A phenylalanine lay on a strand at the heart of this site, with a glycine-rich loop nearby and a neighbouring strand bearing an arginine and two tyrosines. The target was a carboxypeptidase regulatory-like domain-containing protein from Planctomycetales, possibly a single domain of it, and the binder was an 87-residue helical miniprotein. All structures and binding effects described here came from computation rather than measurement.

Target sequence: MLAVALLLALGCGENMPVGDRVPTVPVKGQLLVDGEPAAAVKVQCVRNSGPQDGLPGSGAFTDEEGRFAVSTFVSGDGVPTGAYRVTFFWGQYNLMNGRYVGPDKLEGKYSDPDESKITFTVEDQGKPVDLGTIELSTK

Starting binder: SKERRLRMAFEEMYELFGEYLKKGKVSYKELFLQAQNILERHGIEGDEILDDLRDVFELIEKGGDYEEFKRLMNKIYKKYAKKYEKQ

Co-folded model of the target and the binder:
């Protein structure tokens, strides 16, 4: 029952976690801010129905080309079935203490799920979702 | 439960960081951001855990031993699993 034993199940045999996961559908995209790729942007996919007890949130950080693949249970697995609103927070990595902190370079324009204009829906066993190129503005 | 969320978060980190250790060529910053994302998604307050994970990030960045990686990760997990058992 130690975490080490659970890690040994990786990629060997039929070791699907039960009771803790639900099926997911991959979700990806690319983020530009003011026309340029934006790295280290925190992307969150917020369920319209609210948090589901026992399930993690869904999100990602953008890479150096602004690309992201959403994770819920494991890297890149996407999101469970549902309707989602996407939010963005663009902090900075503080080299002094190794923290990712605000203030949000987007000044809160895209961090409120109730104001989000980026939405998508995932169906059970649906096709992967490609949100394409998302263009945000600091202006 | 909090303990269940912690277990799930550490399972995800074990898988991801184990792959980084095998592949190499990953920065401390990337490891930190991935760990923060995982902890936040699982609803885990991450400040203390992220501090403890610095030794793991340093090991991975320099391409260290996989057995030492497992030992460090397990040590950290046990520390916080014990803490959350009291809740």
């Amino acid at each position: 029952m130690l975490a080490v034993a659970l890690l040994l199940a990786l990629g060997c045999g039929e070791n699907m976690p039960v009771g803790d996961r639900v099926p997911t559908v991959p979700v990806k995209g690319q983020l530009l801010v003011d026309g340029e790729p934006a790295a280290a942007v925190k992307v969150q996919c917020v369920r319209n129905s609210g948090p589901q007890d026992g399930l993690p949130g869904s999100g990602a950080f953008t890479d150096e080309e602004g690309r992201f693949a959403v994770s819920t249970f494991v890297s890149g697995d996407g999101v469970p079935t549902g309707a989602y609103r996407v939010t963005f927070f663009w902090g900075q990595y503080n080299l002094m203490n190794g923290r990712y902190v605000g203030p949000d370079k987007l000044e809160g324009k895209y961090s409120d799920p109730d104001e989000s204009k980026i939405t998508f829906t995932v169906e059970d066993q649906g096709k992967p979702v490609d949100l394409g190129t998302i263009e945000l503005s600091t202006k | 439960s909090k303990e269940r969320r912690l277990r799930m978060a550490f399972e995800e980190m074990y898988e991801l960081f184990g792959e980084y250790l095998k592949k190499g060529k990953v920065s401390y910053k990337e490891l930190f951001l991935q760990a923060q994302n995982i902890l936040e998604r699982h609803g885990i307050e991450g400040d203390e855990i992220l501090d403890d994970l610095r030794d793991v990030f340093e090991l991975i960045e320099k391409g260290g031993d996989y057995e030492e990686f497992k030992r460090l990760m397990n040590k950290i997990y046990k520390k916080y699993a014990k803490k959350y058992e009291k809740q």

The binder's second helix initially lay across target Phe61, Tyr93 and Tyr100 and reached the loop around target Gly57. Its first helix met target Asp20 and Phe73, and its third met target Arg99. Each variant was built on the current lead, the best design up to that point, and every replacement was in the binder.

K29R+A81K changed Lys29, which rested on target Tyr93, and Ala81, which had no lasting contact. The variant was predicted to engage the target more strongly than the starting design and became the current lead. Arg29 stayed on Tyr93, while Lys81 made no steady contact. As the pose shifted, binder Leu33 took over from Phe32 against Tyr93, and binder Gln36 hydrogen-bonded to the target Tyr100 backbone. Arginine's flat guanidinium group may suit an aromatic ring, though neither replacement was tested alone.

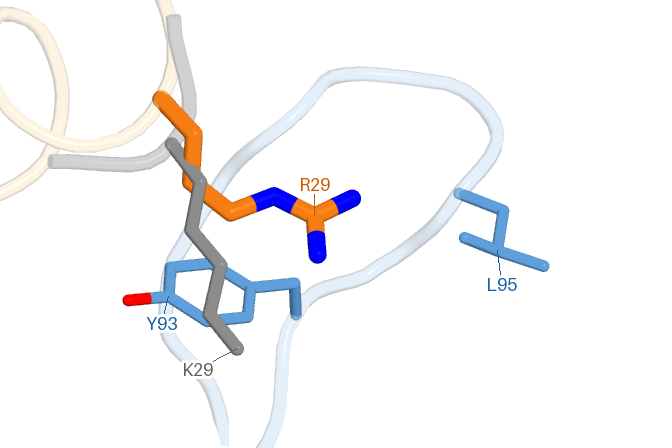
K29R beside target Tyr93 and Leu95, with the old side chain gray, the new one orange and target residues blue. The close-ups each come from a single predicted structure, whose polar contacts are dashed; the discussion ignores those that don't recur across predictions.

Q36L+N37S+R41F+D51P altered Gln36 on target Tyr100, Asn37 on target Phe61, and Asp51, which paired with target Arg99. It also replaced Arg41, which lay along target Gly57 to Gly59 and hydrogen-bonded to the backbone of target Gly57, Ser71 and Thr72. Against the current lead, predicted binding was far weaker, and no reliable pose emerged. Lost polar contacts and a proline within the third helix were both plausible causes.

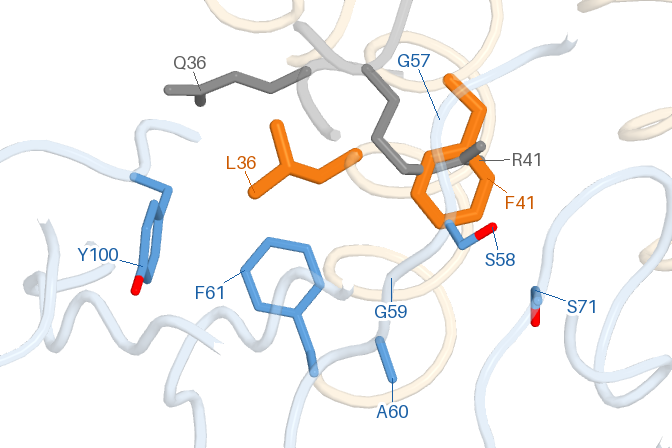
R41F and Q36L near target Gly57, Phe61, Ser71 and Tyr100.

R41Q+D51V+Y77K replaced the loop-binding Arg41, the salt-bridging Asp51 and Tyr77, which had no steady contact. The prediction suggested much lower affinity, and the binder could not be placed with confidence. Glutamine was perhaps too short to reproduce arginine's backbone bonds, and valine could not pair with target Arg99.

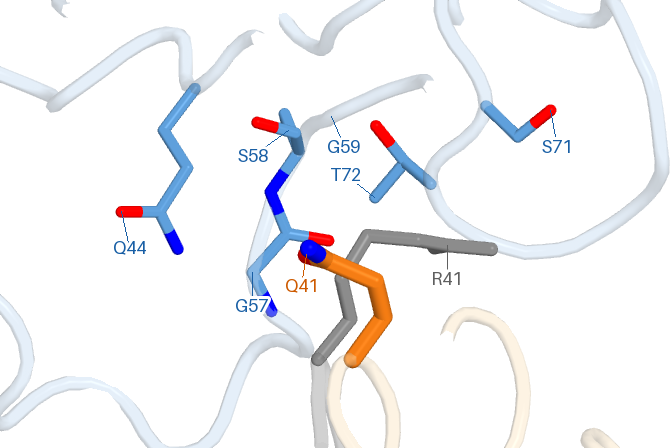
R41Q near target Gly57, Ser58, Ser71 and Thr72.

Y14F+D47E+R54K involved Tyr14, then without steady contact, Asp47, which bonded to target Arg99, and Arg54, which hydrogen-bonded to the target Asn97 backbone. The computed result was a regression from the current lead. In a shifted pose, Phe14 grazed target Ala3, Glu47 kept the salt bridge but lost a backbone hydrogen bond, and Lys54 lost contact. The missing hydrogen bonds may have accounted for the decline.

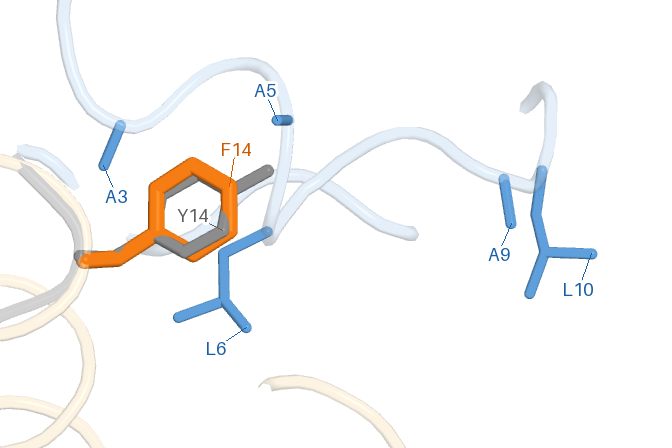
Y14F near target Ala3, Leu6 and Leu10.

E15N+Y28K changed Glu15, which leaned on target Val74, and Tyr28, which had no regular partner. The variant was predicted to engage the target about as strongly as the current lead and was not kept. Asn15 left Val74, Lys28 brushed target Tyr93, and a shift paired binder Arg29 with target Glu64. The Val74 contact was apparently dispensable, or its loss was offset.

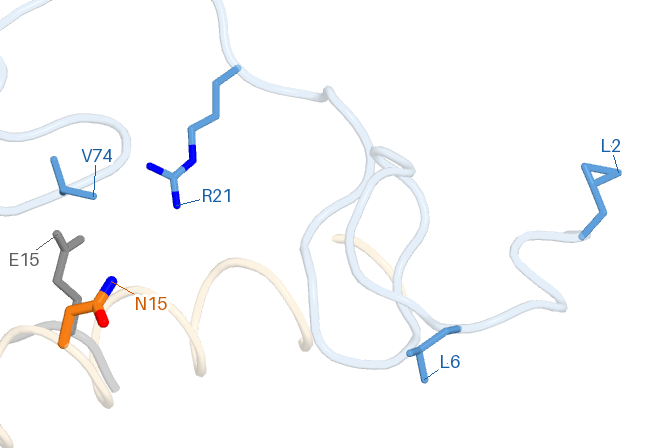
E15N near target Leu6, Arg21 and Val74.

Q36E+E40D replaced Gln36, hydrogen-bonded to the target Tyr100 backbone, and Glu40, paired with target Lys42. Compared with the current lead, modelled binding was weaker. Asp40 retained the salt bridge, but Glu36 lost the hydrogen bond and settled against target Phe61, while binder Leu33 left target Tyr93. Glutamate lacks glutamine's hydrogen-bond donor, and its charge probably suited the aromatic surface poorly.

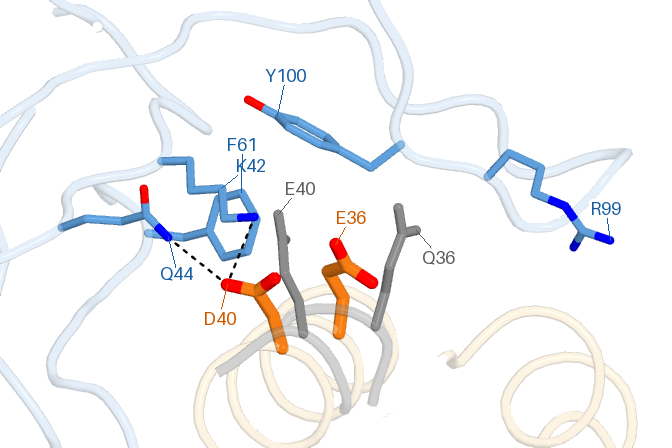
Q36E and E40D near target Lys42, Phe61 and Tyr100.

R29Y+L33V+R41M changed Arg29 on target Tyr93, Leu33 among target Phe61, Tyr93 and Tyr100, and Arg41 at the loop. Predicted affinity appeared to fall steeply, with no dependable pose. Methionine offered length without arginine's hydrogen-bond donors, and valine may have underfilled the aromatic patch.

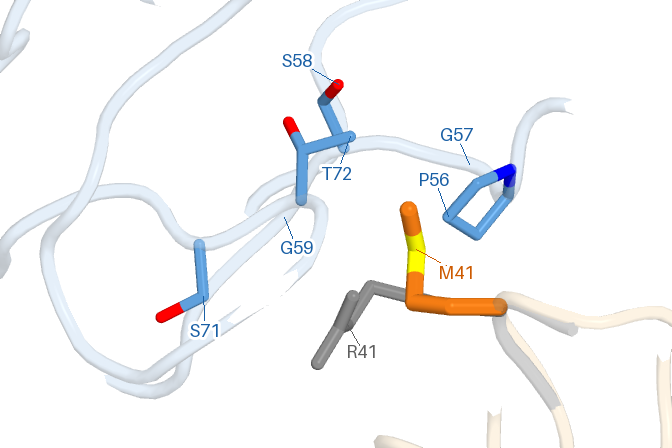
R41M, with the variant laid onto the earlier design's pose, near target Gly57, Ser71 and Thr72.

R7Q+L33I replaced Arg7, which formed a salt bridge with target Asp20, and Leu33 in the aromatic patch. The prediction marked a step back from the current lead. Gln7 rested on target Pro17 without the salt bridge, and Ile33 kept target Phe61 and Tyr100 but ceded Tyr93 to binder Phe32. Either the lost charge pair or isoleucine's different branching could have been responsible.

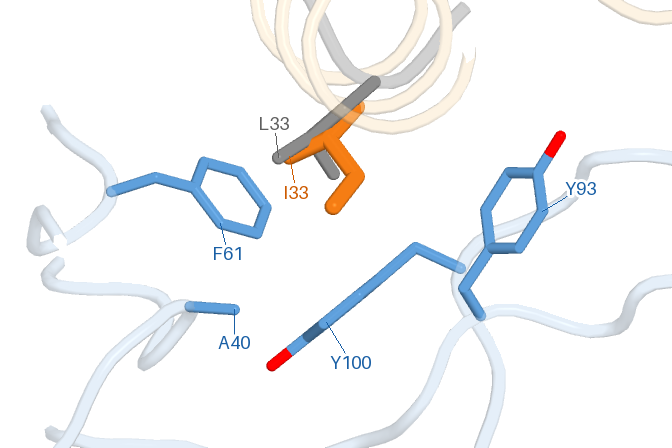
L33I among target Ala40, Phe61, Tyr93 and Tyr100.

F10M+R41L changed Phe10, which had no steady target contact, and Arg41 at the loop. The variant was predicted to engage the target far less strongly than the current lead and had no credible pose. Leucine's side chain could not hydrogen-bond to the loop backbone, a likely cause, although F10M might also have disturbed the binder's own packing.

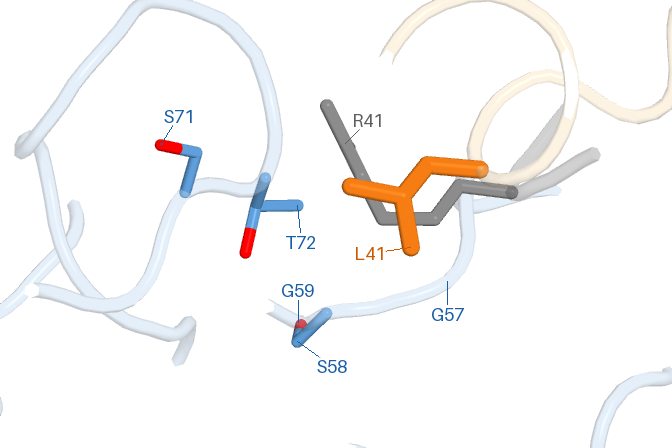
R41L near target Gly57, Ser58, Ser71 and Thr72.

E15A+F32R+L33R+D47G replaced Glu15 on target Val74, Phe32 on target Gly98 and Arg99, Leu33 in the aromatic patch, and Asp47, paired with Arg99. Relative to the current lead, expected binding was much weaker, and the pose was unresolved. Adding positive charges near target Arg99 while removing an acidic partner probably created repulsion, besides sacrificing hydrophobic packing.

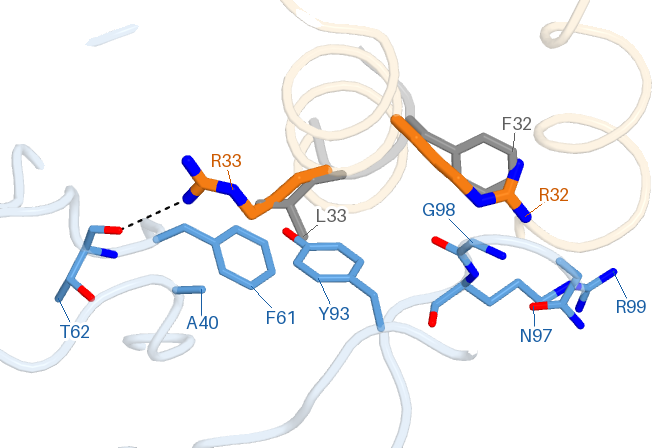
L33R and F32R near target Phe61, Tyr93, Gly98 and Arg99.

Y14L+E15N+F32Y changed Tyr14, without steady contact, Glu15 on target Val74, and Phe32 on target Gly98 and Arg99. Predicted affinity came out higher, and this became the current lead. Tyr32 lay against target Arg99 and Tyr100, while Leu14 and Asn15 had no lasting partners. The pose moved, giving binder Asn37 a hydrogen bond to the target Gly59 backbone and drawing the first helix off target Phe73. Tyrosine may have suited this partly polar edge, but its contribution was not isolated.

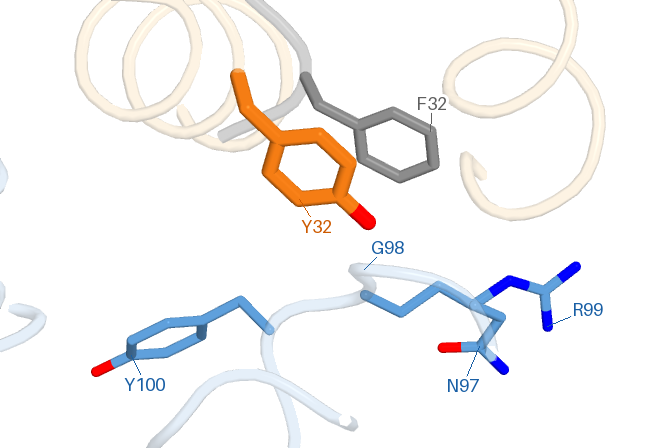
F32Y beside target Gly98, Arg99 and Tyr100.

D51G+K78P replaced Asp51, paired with target Arg99, and Lys78, which touched target Leu6 and hydrogen-bonded to the target Ala3 backbone. The modelled outcome was a regression from the current lead. Gly51 lost contact, Pro78 met target Val4, and binder Arg54 lost its bond to target Asn97. Besides removing polar contacts, glycine and proline may both have destabilized their helices.

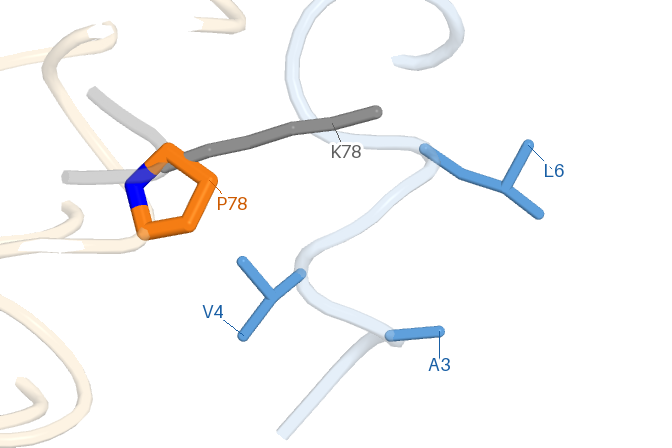
K78P near target Ala3, Val4 and Leu6.

R7L+L33I+D47E+N74H changed Arg7, by then without steady contact, Leu33 on target Ala40 and the aromatic patch, Asp47 on target Arg99, and Asn74 on target Leu7. The variant was predicted to engage the target much less strongly than the current lead, and its placement was uncertain. L33I and D47E had each appeared earlier with a pose intact, so the contacts identified no single cause.

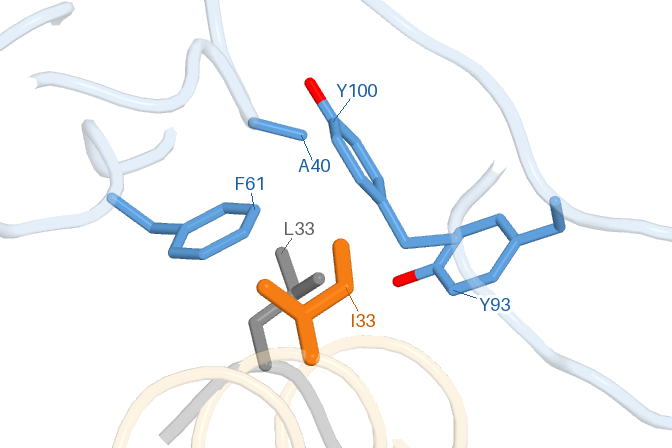
L33I among target Ala40, Phe61, Tyr93 and Tyr100.

E11K+L16R+R29V replaced Glu11 and Leu16, which grazed target Met16 and Ser75 respectively, and Arg29, which lay on target Tyr93 and hydrogen-bonded to the target Gly98 backbone. Against the current lead, computed binding was far weaker. Lys11 bonded to the target Asn15 backbone, Arg16 rested on Ser75, and Val29 kept Tyr93 but lost the Gly98 bond. That loss may have mattered, though the contacts hardly explained so large a drop.

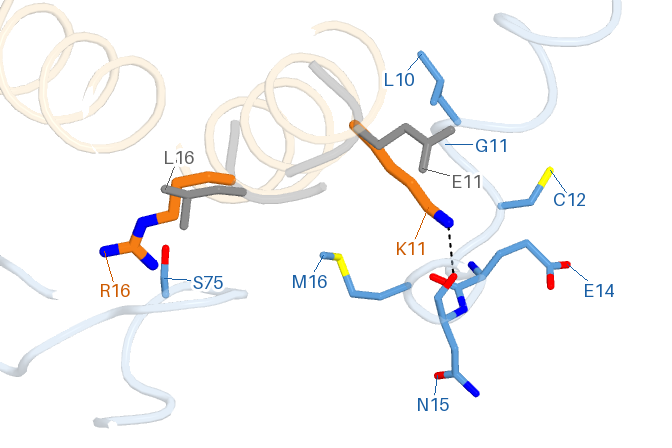
E11K and L16R near target Asn15, Met16 and Ser75.

R4K+M8I+D47E+K75I changed Arg4, paired with target Asp20, Met8 on target Met16, Asp47 on target Arg99, and Lys75, which had no regular contact. The prediction pointed to higher affinity, making this the current lead. Lys4 and Ile75 had no steady partners, and Glu47 preserved the salt bridge. In the shifted pose, binder Ile8 and Glu11 both settled on target Val18. That nonpolar packing may have outweighed the lost Asp20 pairing, although no replacement could be credited alone.

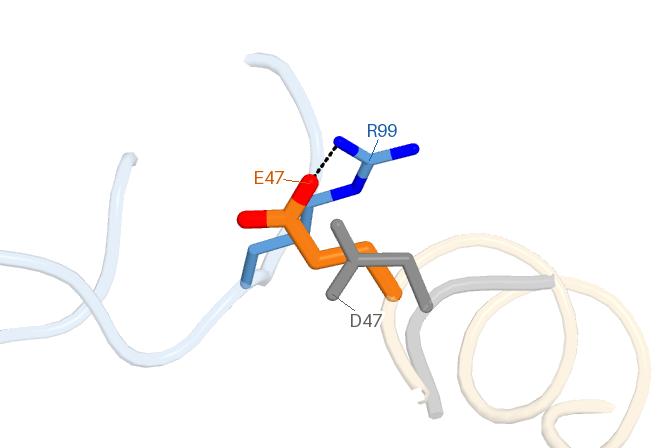
D47E beside target Arg99.

R5T+Q36W+R41Y+Y77M replaced Arg5, without steady contact, Gln36 on target Phe61 and Tyr100, Arg41 at the loop, and Tyr77 on target Ala3. The computed result was a large regression from the current lead, with no trustworthy pose. Bulky rings may have crowded the central interface, and tyrosine was unlikely to reproduce arginine's backbone bonding.

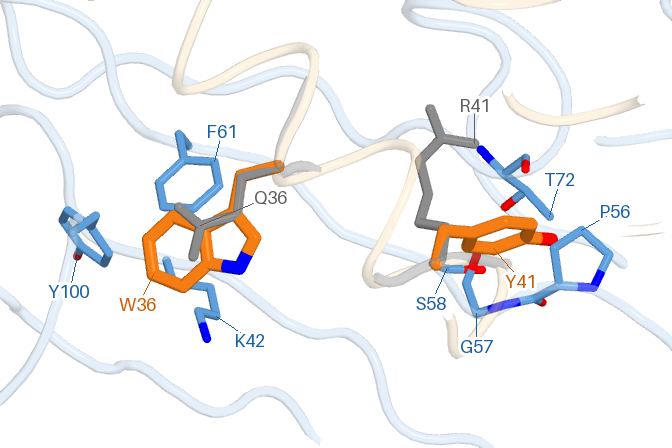
R41Y and Q36W, with the variant laid onto the earlier design's pose, near target Gly57, Phe61, Thr72 and Tyr100.

F10D+E11V+Q36Y changed Phe10, which had no lasting target contact, Glu11 on target Leu10 and Val18, and Gln36 on target Phe61 and Tyr100. The variant was predicted to engage the target far less strongly than the current lead. Tyr36 kept both partners, Val11 moved to target Met16, and binder Asn37 lost its bond to target Gly59. Asp10 made no steady contact, but its charge may have disrupted the binder's own hydrophobic packing.

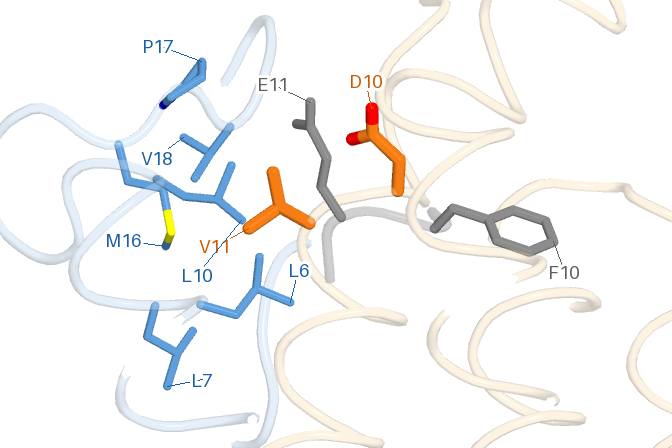
E11V and F10D near target Leu10, Met16 and Val18.

E11A+L33K+K78Q replaced Glu11 on target Leu10 and Val18, Leu33 on target Ala40, Phe61 and Tyr100, and Lys78, by then without steady contact. Compared with the current lead, predicted binding was much weaker, and no convincing pose was found. Burying lysine's charge in the aromatic patch was a likely cost, and alanine offered less packing surface.

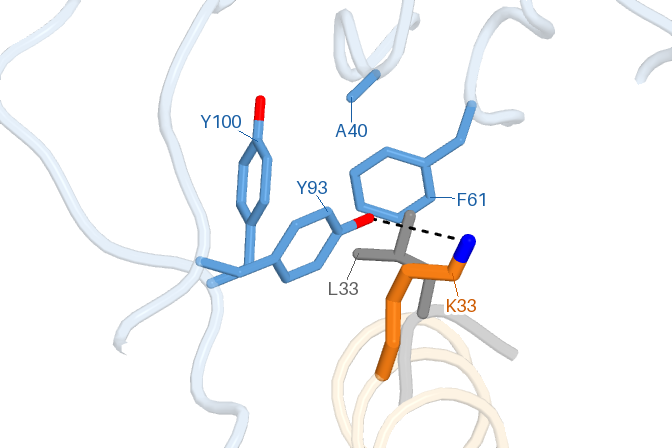
L33K among target Ala40, Phe61, Tyr93 and Tyr100.

The best design overall carried K29R+A81K, Y14L+E15N+F32Y and R4K+M8I+D47E+K75I. It was predicted to bind far better than the starting design, with a confidently modelled interface.

Final binder: SKEKRLRIAFEEMLNLFGEYLKKGKVSYRELYLQAQNILERHGIEGEEILDDLRDVFELIEKGGDYEEFKRLMNIIYKKYKKKYEKQ

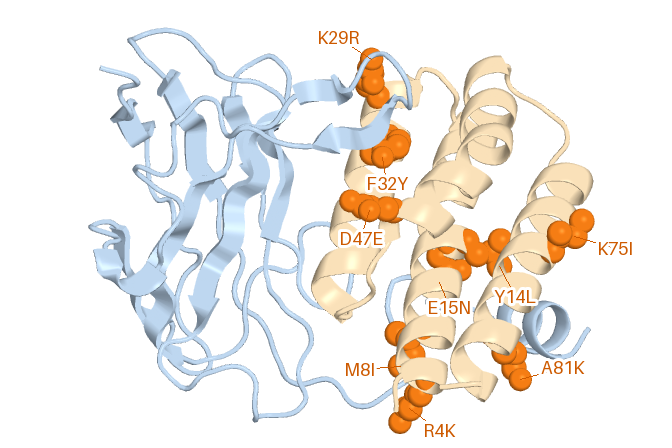
The whole final complex, with the target pale blue, the binder pale orange and side chains that differ from the start as orange spheres.

The predictions favored an interface carried by the binder's second helix, although replacements always came in groups and individual preferences remained inferences. Binder Arg41 supplied a long hydrogen-bond donor for the backbone around target Gly57 and Thr72, and every variant replacing it lost a reliable pose. Binder Leu33 provided nonpolar packing against target Ala40, Phe61 and Tyr100, supported by the neutral amides of binder Gln36 and Asn37. Arginine at binder position 29 and tyrosine at 32 suited target Tyr93 and Arg99 respectively.

Around that centre, the predictions favored acids at binder positions 47 and 51 for target Arg99 and at 40 for target Lys42, with binder Arg54 reaching the target Asn97 backbone. The first helix was more adaptable, ending with binder Ile8 against target Val18. The changes to avoid, on these predictions, were replacing Arg41, putting charged or beta-branched residues at binder position 33, adding positive charge at 32, placing charge or large rings at 36, and introducing glycine or proline into the helices.